# Designing an antibody against a Rubritalea DUF2314 protein

The target is a DUF2314 domain-containing protein from Rubritalea, possibly just one domain of it.

Target sequence (residues written without a prefix): MSEEEKYPYATLENDGYELDLIEAENRQKQGFLEEPIPADDERFAVEEGDIVKLVFHYAKPFKVEGKSHSLEHMWAVVTNTDDGIIVGYLDNQPQYTKLLTPGQEINFHPEHIIAIWRGE

Starting antibody Fv (heavy chain H:, light chain L:, each numbered sequentially): VH: DVQLVESGGGLVQPGGSRKLSCAASGFTFSNAEMHWVRQAPEMGLEWVAYISLSGKKTYYGDTVKGRFTISRDNPKNTLFLQMTSLRSEDTAMYYCARDGIEDGVLLFGMDYWGQGTSVTVSS VL: NIMLTQSPSSLAVSAGERVTMSCKSTQSRASSPNAEERLAWYQQKPGQSPKLLIYWVSYRYSGVPDRFTGSGSGTDFTLTINSVQPEDLAVYYCHQQDNPSTFGGGTKLEIK

Computed backbone of the complex, before any changes:
């Protein structure tokens, strides 16, 4: 084990993407989300098999209809919640990057969750 | 060296019970979601049951729901299918299958299958 | 539940020919938001257990020859074998992984 404990989440510098917190909160305040971000008691209570939505922020922007964007919303299936770090597998085919593949392991924190799938 | 070996099949009378086992080796069993799939003679594949890594989440095909129970013993690297209230239409080859994982990437596809164990429900 | 319909039920071709087979899903409620994209193809040769060919619609499983390609979106999916070989004699099944998961009825491929 190294002297420094490894930061468990993706970073723009090392991975070309990171999970976003700030943009999701801003969009909720502006009324752009169809559903409010789940309360902390829900986000901290996710368990194996739950399906959650995350915001992926890419270092390299992409264009949609001439406008520059850097965020993609994708789902993950929770597999482990031990140790305060949520592990899940990406449950989307990424549309705007080749840095990620379906089924890839994603480490995230409850505060990264912007939606929980209700199965309906 | 991934291996899945089913056992516990055989002849059983209608209304009877049978417990199938699947011994796993060559991979970290507790890191793989598992399935049972069956195939009646000269027929196609029918998915039977799914179990999550911890065993806490299970799902069943409509034809077996309420009669079959999937379970796993992760320390012993063993998957089980408890079958009850057996009917003639349950006659099939029963396969256990691993939901695939390669280098930490879940495939959402069953990449290793056992050779199967045969269950015949007949009076 | 999602149901899968495969066509044709069987076909016979000469070695070297291009083969295309279809898998169509119903538009029923799924238990996960992307269940349709969890579409896989399996090959079952006579007397053998099934083998994974394709996952996530179009990703080839390790060791699968590049003559096998998966494609499709929405409810319509296709397995293509660009130049069929004698060893490709098998039944081919599509499968979607939802809760419950579902297999198609299969397409039997014979080599003339």

All structures and binding effects here are predictions from computer-built interfaces, not measurements.

## Mutant 1

Problem: How would H:L106H + H:F108L + L:S31T change the interaction with the target?

Solution: It is predicted to strengthen it, and this mutant becomes the current lead. In CDR-H3, H:L106 packs against Y89 and bonds backbone to backbone with G103. Histidine keeps both contacts, and its polar ring adds hydrogen bonds to Y89 and E105. Neighbouring H:L108 gives up the phenylalanine's faint contacts, while L:T31 in CDR-L1 preserves a backbone bond to W117. Histidine is the likeliest contributor, but no change is isolated.

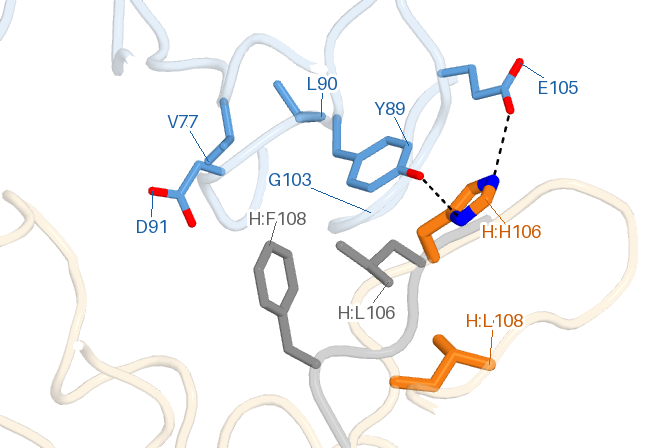
H:L106H and H:F108L near Y89, G103 and E105, with old side chains gray, new ones orange and target residues blue. In every panel, a dashed line is a polar contact in that particular model; a bond that most other predictions lack is treated as absent in the text.

## Mutant 2

Problem: Any binding penalty or bonus from L:A30S + L:N34P?

Solution: A large predicted penalty. Both lie in CDR-L1, where L:A30 only grazes the target but L:N34 hydrogen-bonds to N92 and the D91 backbone. Proline cannot donate such bonds and may distort the loop. That remains inference, since the mutant cannot be placed reliably on the target.

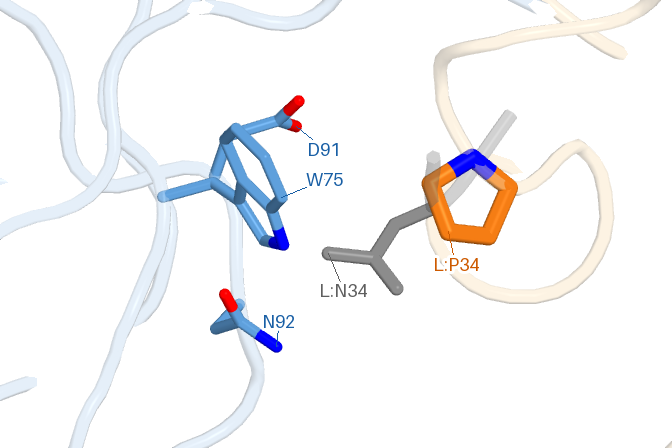
L:N34P near W75, D91 and N92, with the mutant overlaid on the earlier pose.

## Mutant 3

Problem: Rank L:R38Y against the current lead: which binds more strongly?

Solution: The current lead, by prediction. L:R38 in CDR-L1 forms a salt bridge with D91. Tyrosine touches and hydrogen-bonds to D91 but is uncharged, suggesting that this aspartate prefers a positive partner. Several CDR-H3 contacts also rearrange.

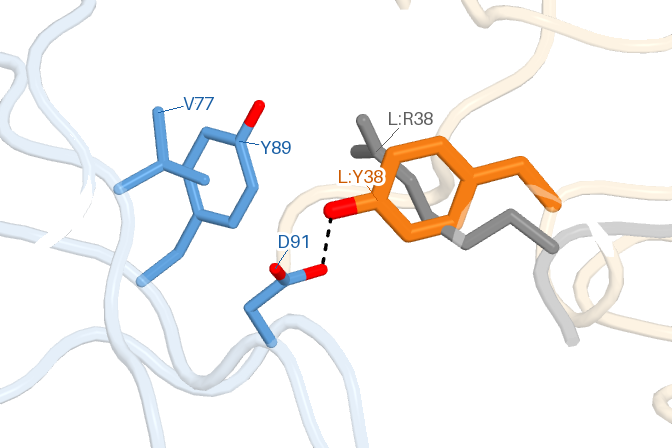
L:R38Y beside V77, Y89 and D91.

## Mutant 4

Problem: Up, down or flat: where does H:N31S + L:N99R take binding?

Solution: Up, in the model, so the current lead takes both changes. L:N99 in CDR-L3 has no lasting contact, whereas the longer arginine hydrogen-bonds to the G49 backbone and rests against I51. CDR-H1 position H:31 stays marginal. Arginine's reach plausibly explains the gain, though it is not tested alone.

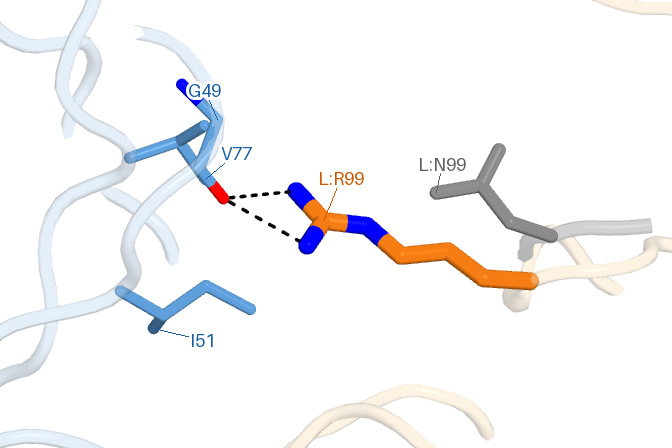
L:N99R with G49, I51 and V77.

## Mutant 5

Problem: Would dropping L:E37N from the panel mean missing a better binder?

Solution: Yes; it is predicted to bind better and becomes the current lead. In CDR-L1, glutamate brushes Q93, while asparagine brushes D91, N92 and Q93. Removing negative charge near D91 may help. In CDR-L2, L:W56 gains contact with Y89 and loses a backbone bond to Q93, which now hydrogen-bonds to L:Y59.

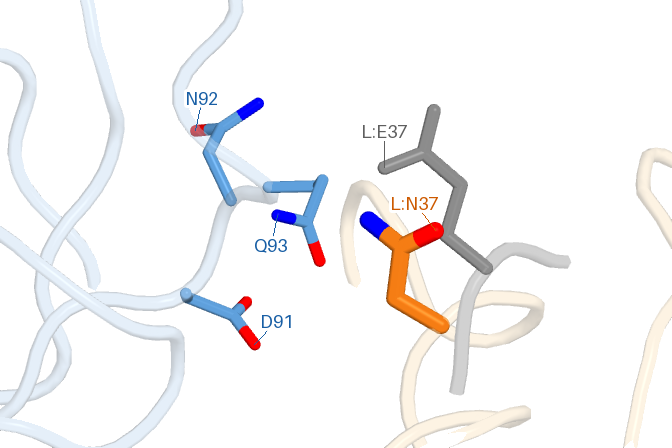
L:E37N near D91, N92 and Q93.

## Mutant 6

Problem: How would H:T58K change the interaction?

Solution: It likely wouldn't, according to the prediction. Neither threonine nor lysine engages the target from this CDR-H2 position, so the added charge has no partner there. The current lead stays.

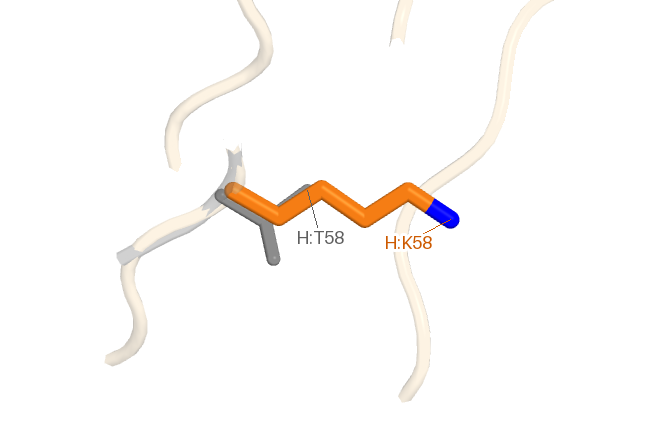
H:T58K, with no target residue close enough to draw.

## Mutant 7

Problem: Any binding penalty or bonus from L:Q97R?

Solution: Neither is predicted. Glutamine at this CDR-L3 position makes no consistent contact, and arginine only skims Y89, apparently too lightly to matter. The change is not kept.

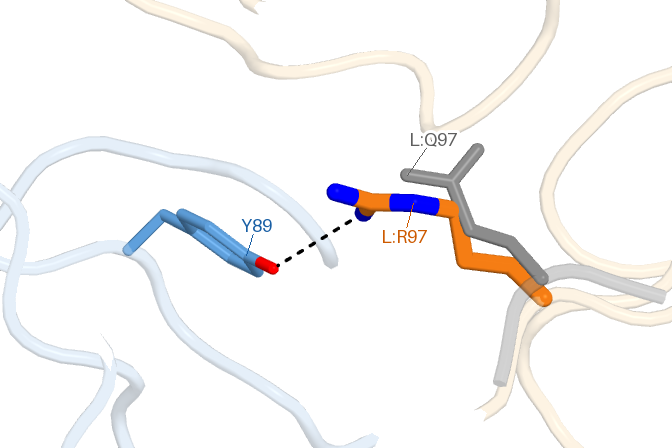
L:Q97R and Y89.

## Mutant 8

Problem: Rank H:S52R + L:S32M + L:W56S against the current lead: which binds more strongly?

Solution: The current lead, by a wide predicted margin. H:S52 in CDR-H2 hydrogen-bonds to E48, L:S32 in CDR-L1 grazes I51 and W117, and L:W56 covers Y89, D91, P102 and G103. Arginine may crowd E48, and serine lacks tryptophan's broad surface. No trustworthy pose emerges, however, and the three effects cannot be separated.

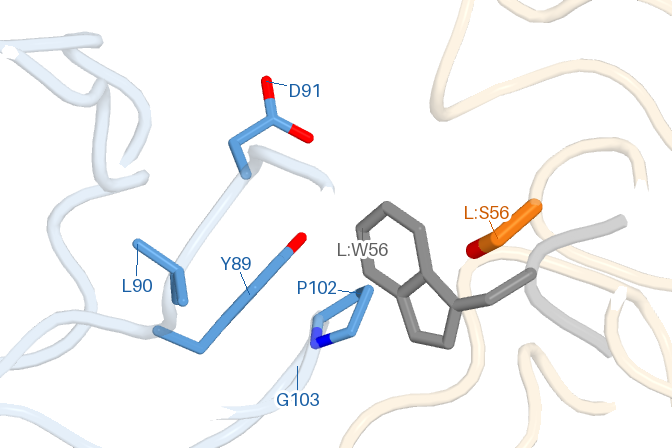
L:W56S with Y89, L90, D91, P102 and G103.

## Mutant 9

Problem: Up, down or flat: where does H:V105Q + L:W56I take binding?

Solution: Sharply down, as modelled. In CDR-H3, glutamine trades valine's packing on G103 and Q104 for hydrogen bonds to T101 and the P102 backbone. Isoleucine retains only P102 from the tryptophan's patch, and L:Y59 loses its hold on Q93 and P102. The new bonds seem unable to repay the lost packing.

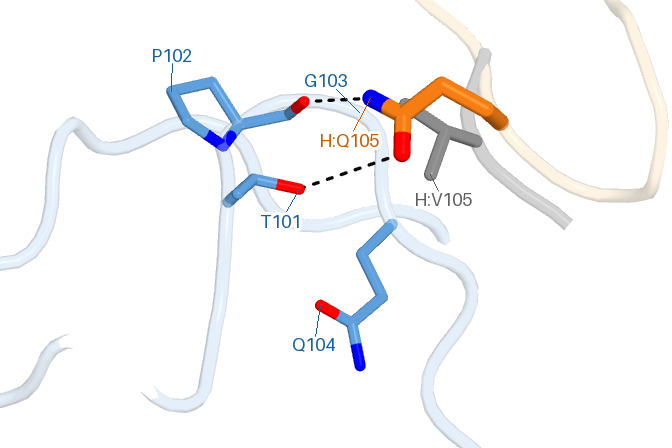
H:V105Q alongside T101, P102, G103 and Q104.

## Mutant 10

Problem: Would dropping H:G104N mean missing a better binder?

Solution: No, predicted binding is about the same, so glycine stays. This CDR-H3 residue bonds backbone to backbone with E105, which needs no side chain. Asparagine preserves that bond and adds packing against E105 without evident benefit.

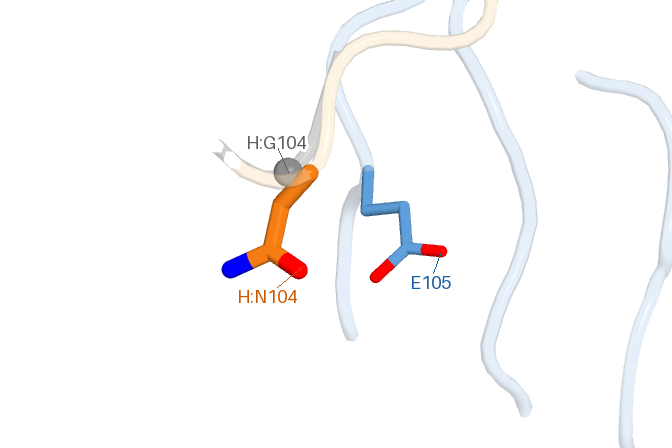
H:G104N next to E105.

## Mutant 11

Problem: How would L:E36D + L:Q97R change the interaction?

Solution: Little difference is expected, and neither change is kept. Neither acidic side chain engages the target from L:36 in CDR-L1, and L:R97 again only skims Y89. A backbone bond from L:T31 to W117 appears, to no clear advantage.

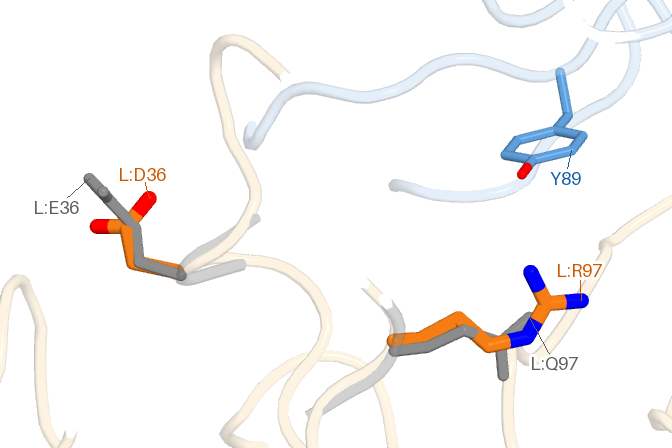
L:E36D and L:Q97R, shown with Y89.

## Mutant 12

Problem: Any binding penalty or bonus from H:S54R + L:P33N?

Solution: A heavy predicted penalty. In CDR-H2, arginine keeps the backbone bond to E48 and gains a salt bridge with D82, but loses serine's other hydrogen bond to E48. In CDR-L1, asparagine abandons proline's packing against I51, W75 and W117, and the L:N34 bond to N92 disappears. Losing that hydrophobic fit may outweigh the new charge pair.

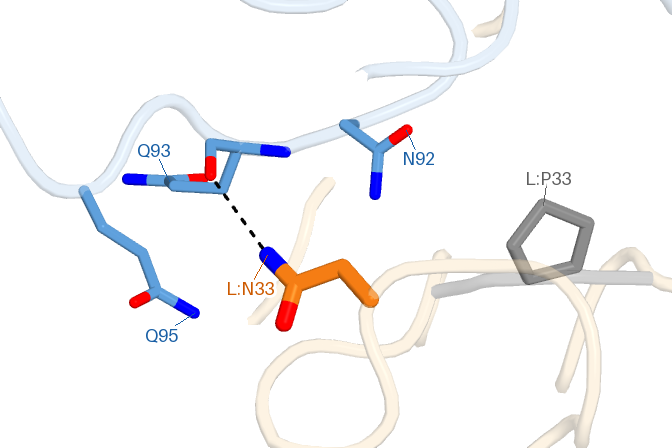
L:P33N with N92, Q93 and Q95, the earlier binder overlaid on the new pose.

## Mutant 13

Problem: Rank H:H106I + L:R38Y + L:Q97Y against the current lead: which binds more strongly?

Solution: The current lead is predicted to be far stronger. Isoleucine holds Y89 and G103 but loses histidine's packing and hydrogen bond with E105. L:Y38 again gives up the D91 salt bridge, L:Y97 finds no partner, and L:W56 slips off Y89 and G103. Only L:R38Y has been shown unfavorable alone, though losing E105 probably adds to the cost.

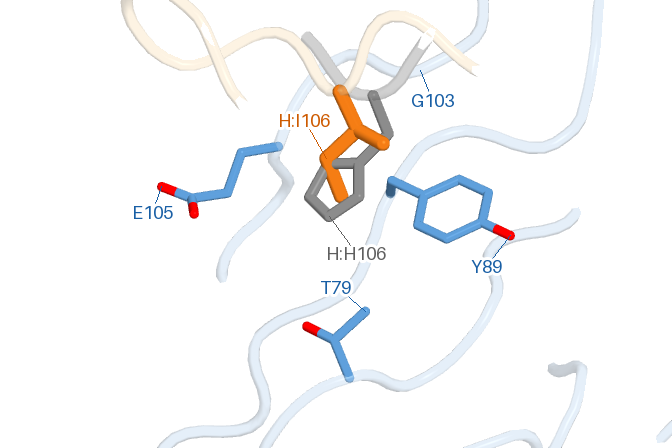
H:H106I among T79, Y89, G103 and E105.

## Mutant 14

Problem: Up, down or flat: where does L:W56P take binding?

Solution: Far down, by prediction. Proline keeps none of the tryptophan's contacts with Y89, D91, P102 and G103, and may also strain CDR-L2. This lone change agrees with the serine and isoleucine mutants in suggesting that the site needs a broad ring.

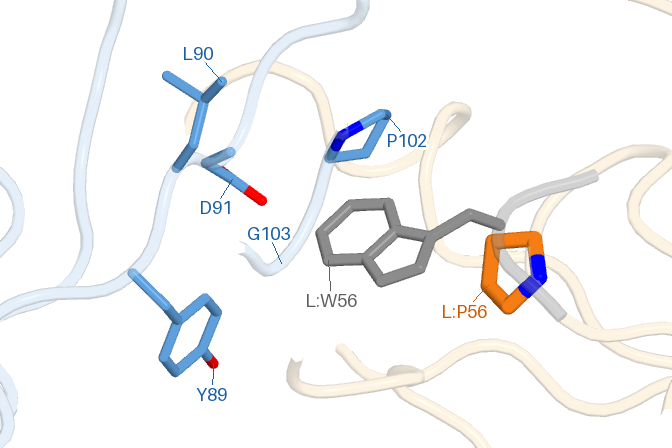
L:W56P with Y89, L90, D91, P102 and G103.

## What this target wants

The best design is mutant 5, carrying H:N31S + H:L106H + H:F108L + L:S31T + L:E37N + L:N99R. Its modelled interface is confident, and its predicted binding is far better than the start's.

Final sequence: VH: DVQLVESGGGLVQPGGSRKLSCAASGFTFSSAEMHWVRQAPEMGLEWVAYISLSGKKTYYGDTVKGRFTISRDNPKNTLFLQMTSLRSEDTAMYYCARDGIEDGVHLLGMDYWGQGTSVTVSS VL: NIMLTQSPSSLAVSAGERVTMSCKSTQSRATSPNAENRLAWYQQKPGQSPKLLIYWVSYRYSGVPDRFTGSGSGTDFTLTINSVQPEDLAVYYCHQQDRPSTFGGGTKLEIK

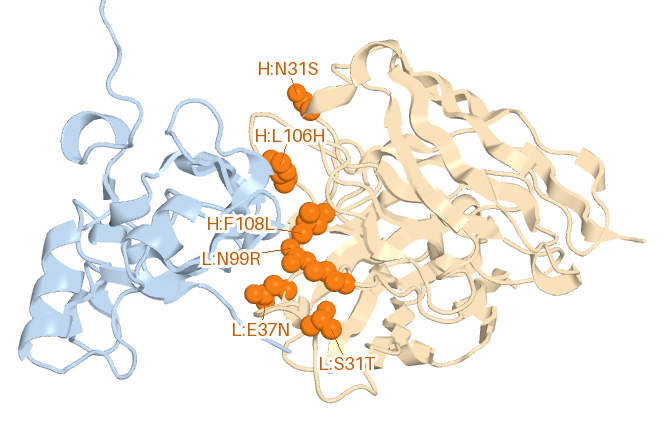
The final complex, with the target pale blue, the antibody pale orange and changed side chains as orange spheres.

Single changes give the clearest guidance: the predictions favor a large aromatic at L:56 over Y89 and P102, a positive charge at L:38 for D91, and neutral asparagine over glutamate at L:37.

Less certainly, from combined changes, they favor histidine at H:106 for Y89 and E105, valine at H:105 against G103 and Q104, and arginine at L:99 reaching G49 and I51. They also support keeping proline at L:33 on the I51, W75 and W117 patch, asparagine at L:34 for D91 and N92, and small hydroxyl side chains at H:52 and H:54 for E48.

Designs are expected to suffer when they trade hydrophobic packing for polar contacts or put proline at L:34 or L:56. The changes tried at H:58, H:104, L:36 and L:97 bring no predicted gain.